Researcher: The target is small ribosomal subunit protein uS15 from Spiroplasma, possibly just one domain, and the binder is a nanobody.

Target: MDEKTYESLIKEFRLNDKDTGSTAVQIINLTRRILELTEHVKVQKKDVPAKRTLLKLVATRKTYLKYLKTQSLDKYSYEDLIKALGLKR

Starting nanobody, numbered sequentially rather than by an antibody scheme: EVQLQASGGGLVQAGGSLRLSCAASRSISSFSFMGWYRQAPGKQRELVASISSSGNPGYPDSVKGRFAISRDNAENTVYLQMNSLKPEDTAVYYCNTMTRSGQGFWGQGTQVTVSS

Backbone model:
Amino acid sequence: MDEKTYESLIKEFRLNDKDTGSTAVQIINLTRRILELTEHVKVQKKDVPAKRTLLKLVATRKTYLKYLKTQSLDKYSYEDLIKALGLKR
Amino acid sequence: EVQLQASGGGLVQAGGSLRLSCAASRSISSFSFMGWYRQAPGKQRELVASISSSGNPGYPDSVKGRFAISRDNAENTVYLQMNSLKPEDTAVYYCNTMTRSGQGFWGQGTQVTVSS
């Protein structure tokens, strides 16, 4: 995920200009980290610590997605976010 | 916070070589891995080299055999040796790192231009 894409996603899904920690912002940050780590693991298939971190990040994002799905949101829907991130459900 | 400084880009003829450097603001032994990406105009950023904390390099097929990543812990620097350069290697090259907790940092890019 390049910097322009990241900034666009944050601007669209943050609650306000000071939002650095809402559930959607955390999901976007986790997705960026997951994508970077996935690319590393593709060329480093025997890097067990990196694979373990990747699995931890994916599990954490799944927990946050589950929580976001239960929320009533005004600015955007859960479906809007997962479509923007290319996630399947 | 980690700051990364990429350098060594320039103009080179096809078949030539360049060596990129990425200097880190703190000890590179604390990172899970370091890598090099490139982005050509109108294309997505792609990984071209990764080096693990144990020093093992990895490459995608598009550059395997032509690019070599290495690290110098004493200089806190990671290098990308690019040989047999082709016009399709023209891009902005970025270095990045990830900590053991999975937090990523990026350097500013360095332009590499390969003329025919």

What is the site like?

Modeller: It is largely helical, with adjoining loops, and mixes charged, polar and hydrophobic residues. The structures and binding changes here are a computational model's predictions, not observations.

Researcher: What does aspartate in place of the binder's Gly58, in CDR2, do?

Modeller: It is predicted to be severely damaging. Glycine lies at the fringe of target Val43 and Gln44, and the mutant has no reliable docking. There may be little room for a charged side chain.

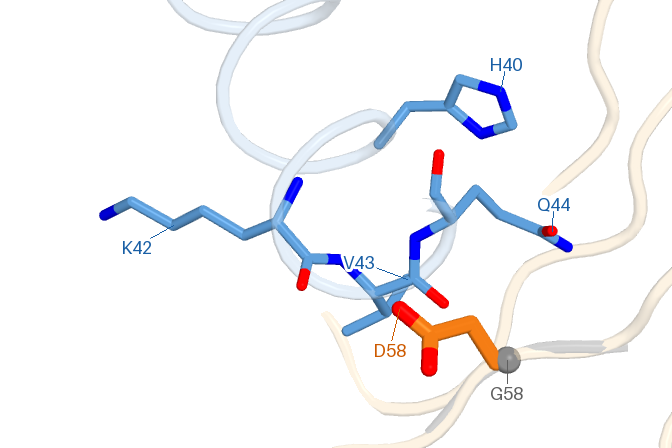
Aspartate in place of Gly58, overlaid on the earlier pose near target Val43 and Gln44, with the old side chain gray, the new orange and target residues blue. Only one of the repeated predictions is pictured each time, with dashes for its possible hydrogen bonds; the text follows the consensus of the predictions, so the two can differ.

Researcher: And aspartate in place of Ser53 with alanine in place of Pro57, both in CDR2?

Modeller: The predicted effect is strongly negative. Ser53 has no lasting target contact and Pro57 only grazes target Gln44, so contacts don't explain why the binding mode becomes uncertain.

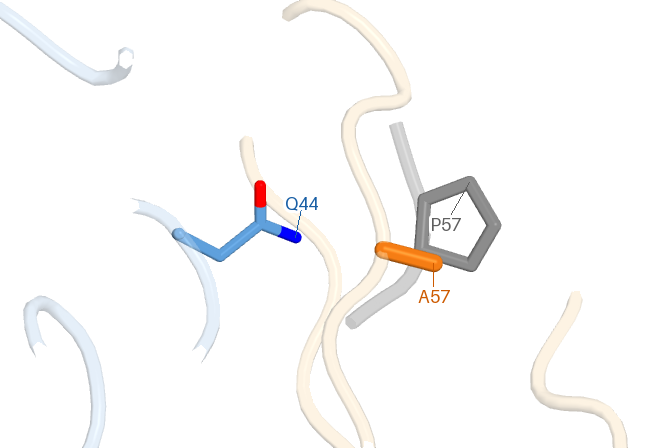
Alanine in place of Pro57, overlaid on the earlier pose near target Gln44.

Researcher: What about leucine in place of Pro57 and phenylalanine in place of Tyr59, also in CDR2?

Modeller: That pair is computed to be very unfavorable. The originals just brush target Gln44 and Val43, respectively, and the mutant cannot be placed reliably. Either change could be responsible.

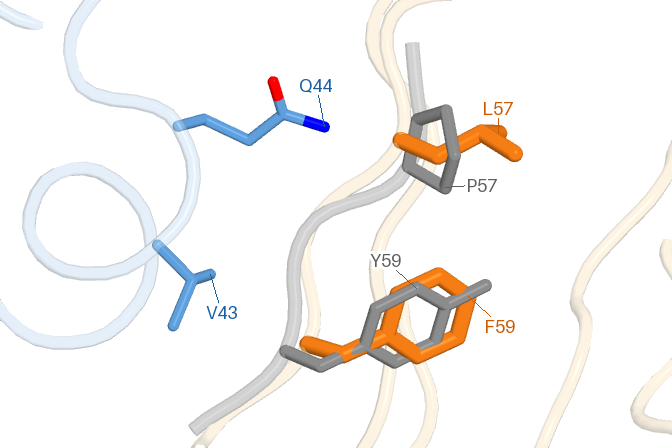
Leucine in place of Pro57 and phenylalanine in place of Tyr59, with target Val43 and Gln44.

Researcher: In CDR1, how does tyrosine in place of Phe33 fare?

Modeller: It is predicted to be tolerated, without gain, so the starting design stays. Both rings rest against target Leu37 and His40, and the added hydroxyl seems to matter little.

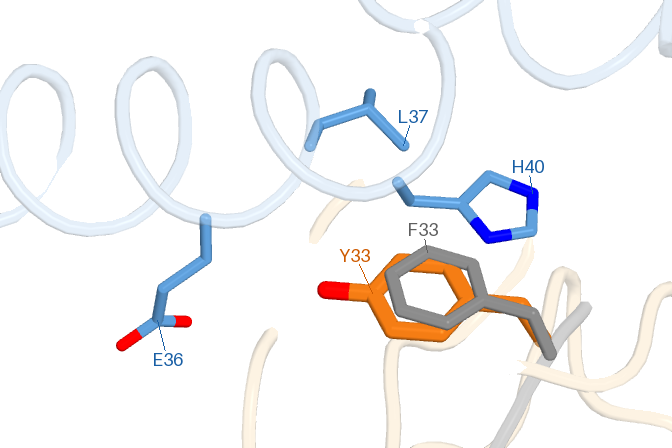
Tyrosine in place of Phe33, with target Glu36, Leu37 and His40.

Researcher: In CDR3, phenylalanine in place of Met98?

Modeller: The predicted effect is negative. Methionine nestles against target Arg33 and Leu37, whereas the mutant's placement is uncertain. A rigid ring may fit less well than a flexible chain.

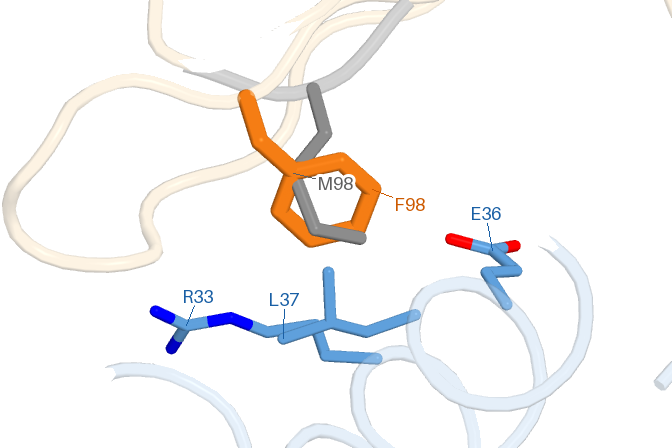
Phenylalanine in place of Met98, with target Arg33, Glu36 and Leu37.

Researcher: Glycine in place of Ser101, in the same loop?

Modeller: The predicted effect is neutral, and serine stays. The hydrogen bond to target Arg33 comes from the binder's backbone, so it survives removal of the side chain.

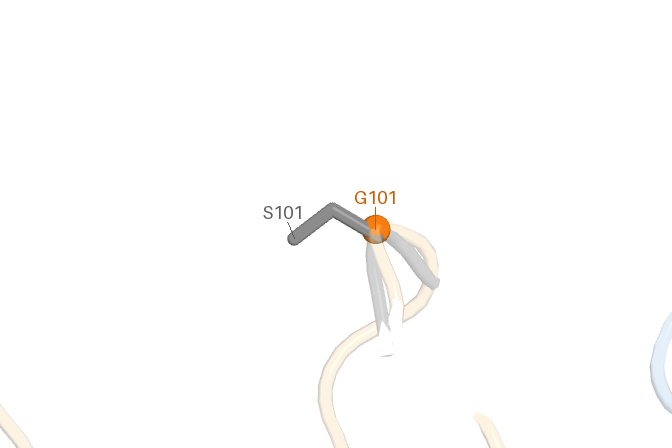
Glycine in place of Ser101, with no target residue close enough to draw.

Researcher: How about glutamate in place of Met98?

Modeller: It is predicted to be highly damaging. Methionine's fit against target Arg33 and Leu37 gives way to an uncertain docking. Glutamate might pair with arginine, but burying its charge beside leucine probably costs more.

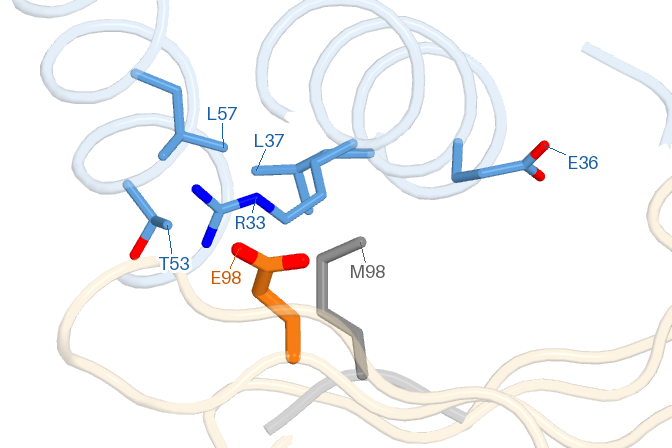
Glutamate in place of Met98, with target Arg33, Glu36 and Leu37.

Researcher: And valine in place of Pro57, alone?

Modeller: This is computed to be unfavorable. Proline hardly reaches target Gln44, so contacts don't explain why the mutant finds no dependable position.

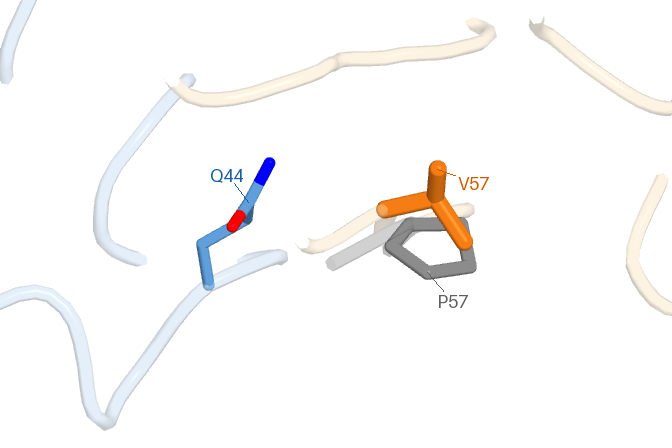
Valine in place of Pro57, with target Gln44.

Researcher: What happens with asparagine in place of Ser52, in CDR2?

Modeller: It is predicted to be advantageous, making this the best design so far. Serine only skims target His40, Gln44 and Asp47, while asparagine settles against Gln44. Its longer, polar side chain seems suited to this polar patch.

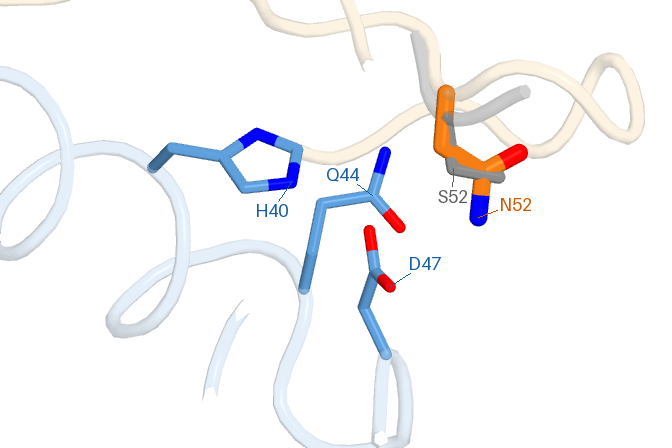
Asparagine in place of Ser52, with target His40, Gln44 and Asp47.

Researcher: With Asn52 kept, what of tyrosine in place of Phe33?

Modeller: It is predicted to be tolerated, but no better, and isn't kept. The ring still meets target Leu37 and His40, and a new hydrogen bond to the backbone of target Glu36 brings no evident benefit.

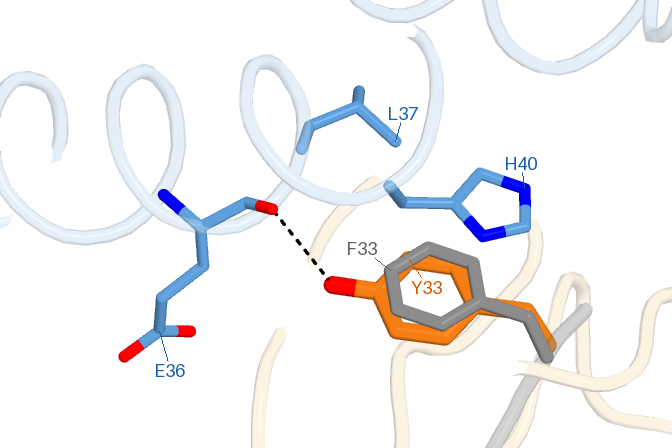
Tyrosine in place of Phe33, with target Glu36, Leu37 and His40.

Researcher: Threonine in place of Ile51 in CDR2, plus histidine in place of Arg100 in CDR3?

Modeller: Together they are computed to be unfavorable. Binder position 51 still grazes target Gln44, and the backbone at 100 still hydrogen-bonds to target Thr53, leaving the decline unexplained.

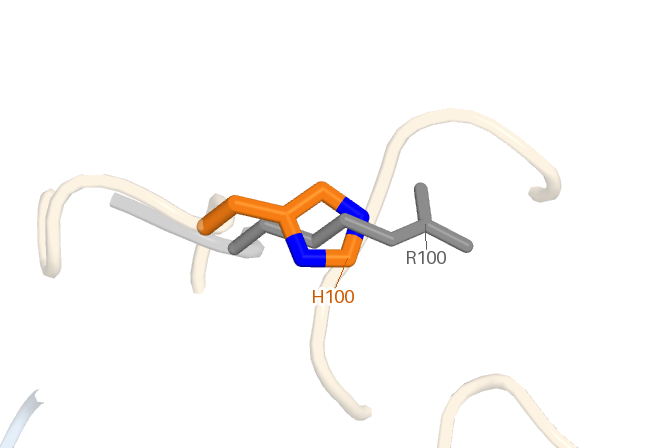
Histidine in place of Arg100, with no target residue close enough to draw.

Researcher: Phenylalanine in place of Ile51, with glutamate in place of Gly102 in CDR3?

Modeller: The predicted effect is negative. Ile51 is marginal to target Gln44, while Gly102's backbone hydrogen-bonds to target Arg33. The mutant's docking is unreliable. Either larger side chain might disturb its loop.

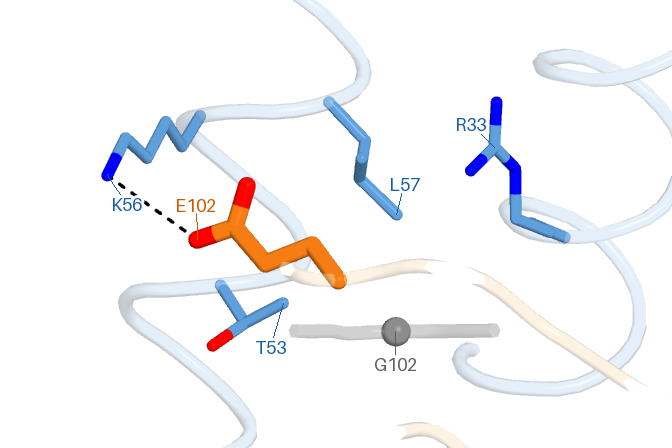
Glutamate in place of Gly102, with target Arg33, Thr53, Lys56 and Leu57.

Researcher: And lysine in place of Ser50, in CDR2?

Modeller: It is predicted to be severely damaging. Serine hydrogen-bonds to target His40 and makes a backbone hydrogen bond with Gln44. With lysine no convincing complex emerges, perhaps because a long, charged chain cannot fit there.

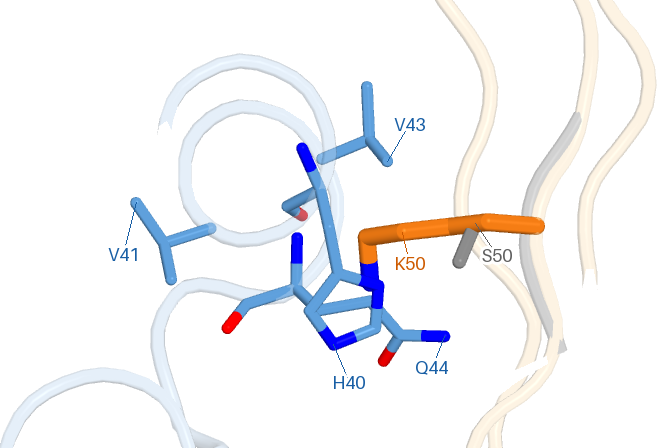
Lysine in place of Ser50, overlaid on the earlier pose near target His40, Val43 and Gln44.

Researcher: What does leucine in place of Ser32, in CDR1, do?

Modeller: The predicted effect is strongly positive, and this becomes the best design so far. Serine has no consistent partner, but leucine lies against target Pro49, Ala50 and Thr53, probably burying nonpolar surface that serine leaves uncovered. Binder Ser50 also gains a hydrogen bond to target Gln44, and Asn52 comes against target Asp47.

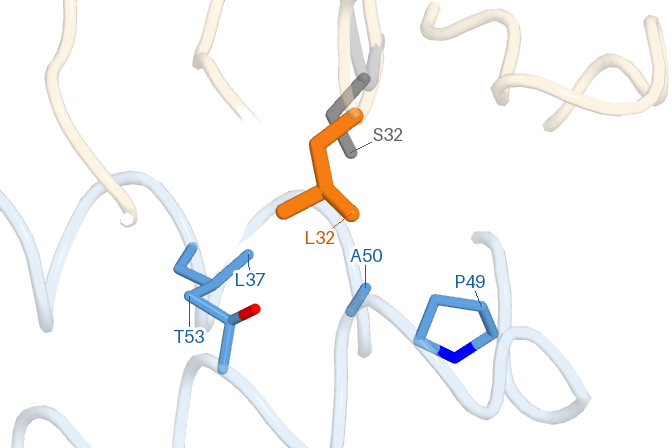
Leucine in place of Ser32, with target Leu37, Pro49, Ala50 and Thr53.

Researcher: On that design, valine in place of Ser50 and isoleucine in place of Asn52?

Modeller: This mutant is computed to be very unfavorable. The originals engage target His40, Gln44 and Asp47, but the replacements yield no trustworthy arrangement. Neither new side chain can hydrogen-bond, a likely drawback here, though their effects can't be separated.

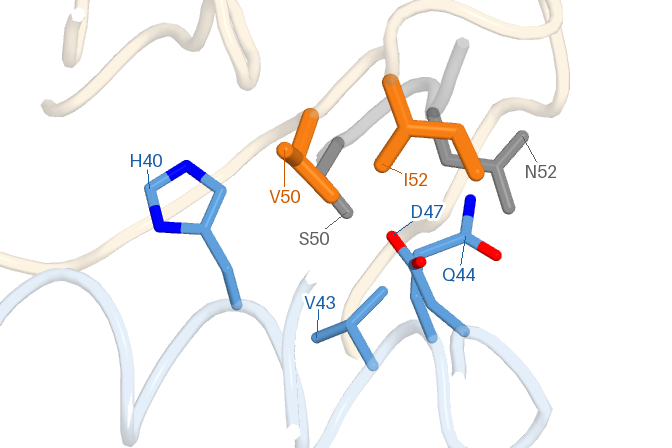
Valine in place of Ser50 and isoleucine in place of Asn52, with target His40, Gln44 and Asp47.

Researcher: What about tyrosine in place of Phe33 together with valine in place of Pro57?

Modeller: The combination is predicted to be advantageous and is carried forward. The ring stays against target Leu37 and His40, and valine, like proline, only brushes Gln44. Elsewhere, binder Leu32 reaches target Leu37 and Asn52 hydrogen-bonds to target Gln44 and Asp47, although binder Leu47 leaves target Val43. Neither change helps alone in earlier designs, so the gain may depend on their pairing or on the surrounding sequence.

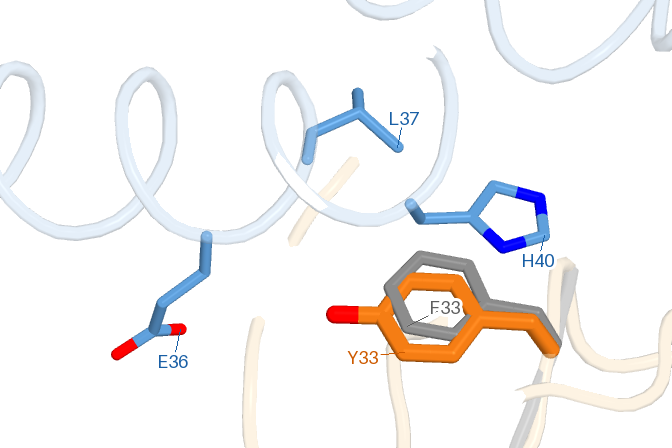
Tyrosine in place of Phe33, with target Glu36, Leu37 and His40.

Researcher: And tryptophan in place of Met98?

Modeller: It is predicted to be highly damaging. Tryptophan keeps target Arg33 but trades Leu37 for Glu36. Binder Ser50 gains contact with target His40, yet Leu32 loses target Leu37 and framework Trp106 loses its hydrogen bond to target Glu36. The bulky ring appears to displace its neighbors.

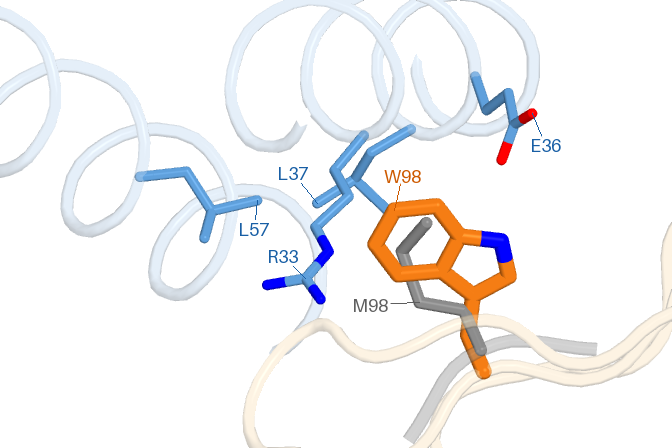
Tryptophan in place of Met98, with target Arg33, Glu36, Leu37 and Leu57.

Researcher: How does phenylalanine in place of Met98 fare in this background?

Modeller: It is computed to be unfavorable. Like methionine, it touches target Arg33 and Leu37, but binder Leu32 loses its contact with Leu37. Again, a ring may be too inflexible here.

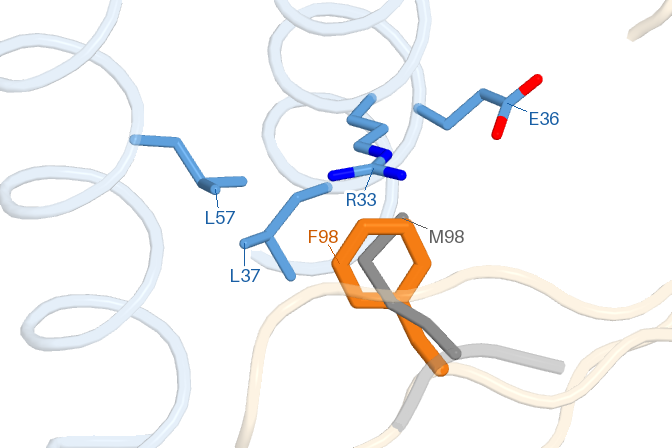
Phenylalanine in place of Met98, with target Arg33, Glu36, Leu37 and Leu57.

Researcher: Which design is best overall?

Modeller: The one carrying Leu32, Tyr33, Asn52 and Val57. It has a confidently modelled interface and is predicted to bind far better than the starting nanobody.

Final sequence: EVQLQASGGGLVQAGGSLRLSCAASRSISSFLYMGWYRQAPGKQRELVASINSSGNVGYPDSVKGRFAISRDNAENTVYLQMNSLKPEDTAVYYCNTMTRSGQGFWGQGTQVTVSS

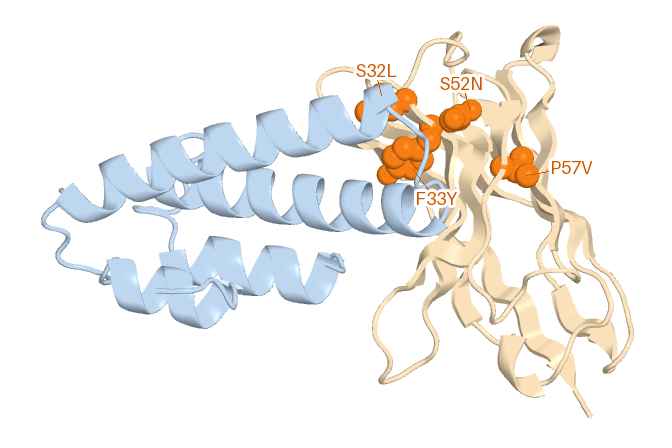
The whole final complex, with the target pale blue, the binder pale orange and side chains that differ from the start as orange spheres.

Researcher: So what does this target want from a binder?

Modeller: The predictions favor nonpolar cover around target Leu37: leucine at binder position 32, also reaching target Pro49, Ala50 and Thr53, an aromatic ring at 33 against target His40, and flexible methionine at 98 beside target Arg33. For target His40, Gln44 and Asp47, they favor compact hydrogen-bonding side chains, as in binder Ser50 and Asn52.

The modelled interface also uses CDR3 backbone hydrogen bonds to target Arg33 and Thr53. In the framework, Tyr37 and Trp106 hold target Glu36, Gln39 and Arg45 meet Asp2, Leu47 meets Glu39, and Pro60 meets Val43.

The predictions argue against rings or glutamate at binder position 98, lysine at 50, aspartate at 58, and making 50 and 52 hydrophobic together. Valine at 57 is favored only alongside Tyr33, in the design already carrying Leu32 and Asn52.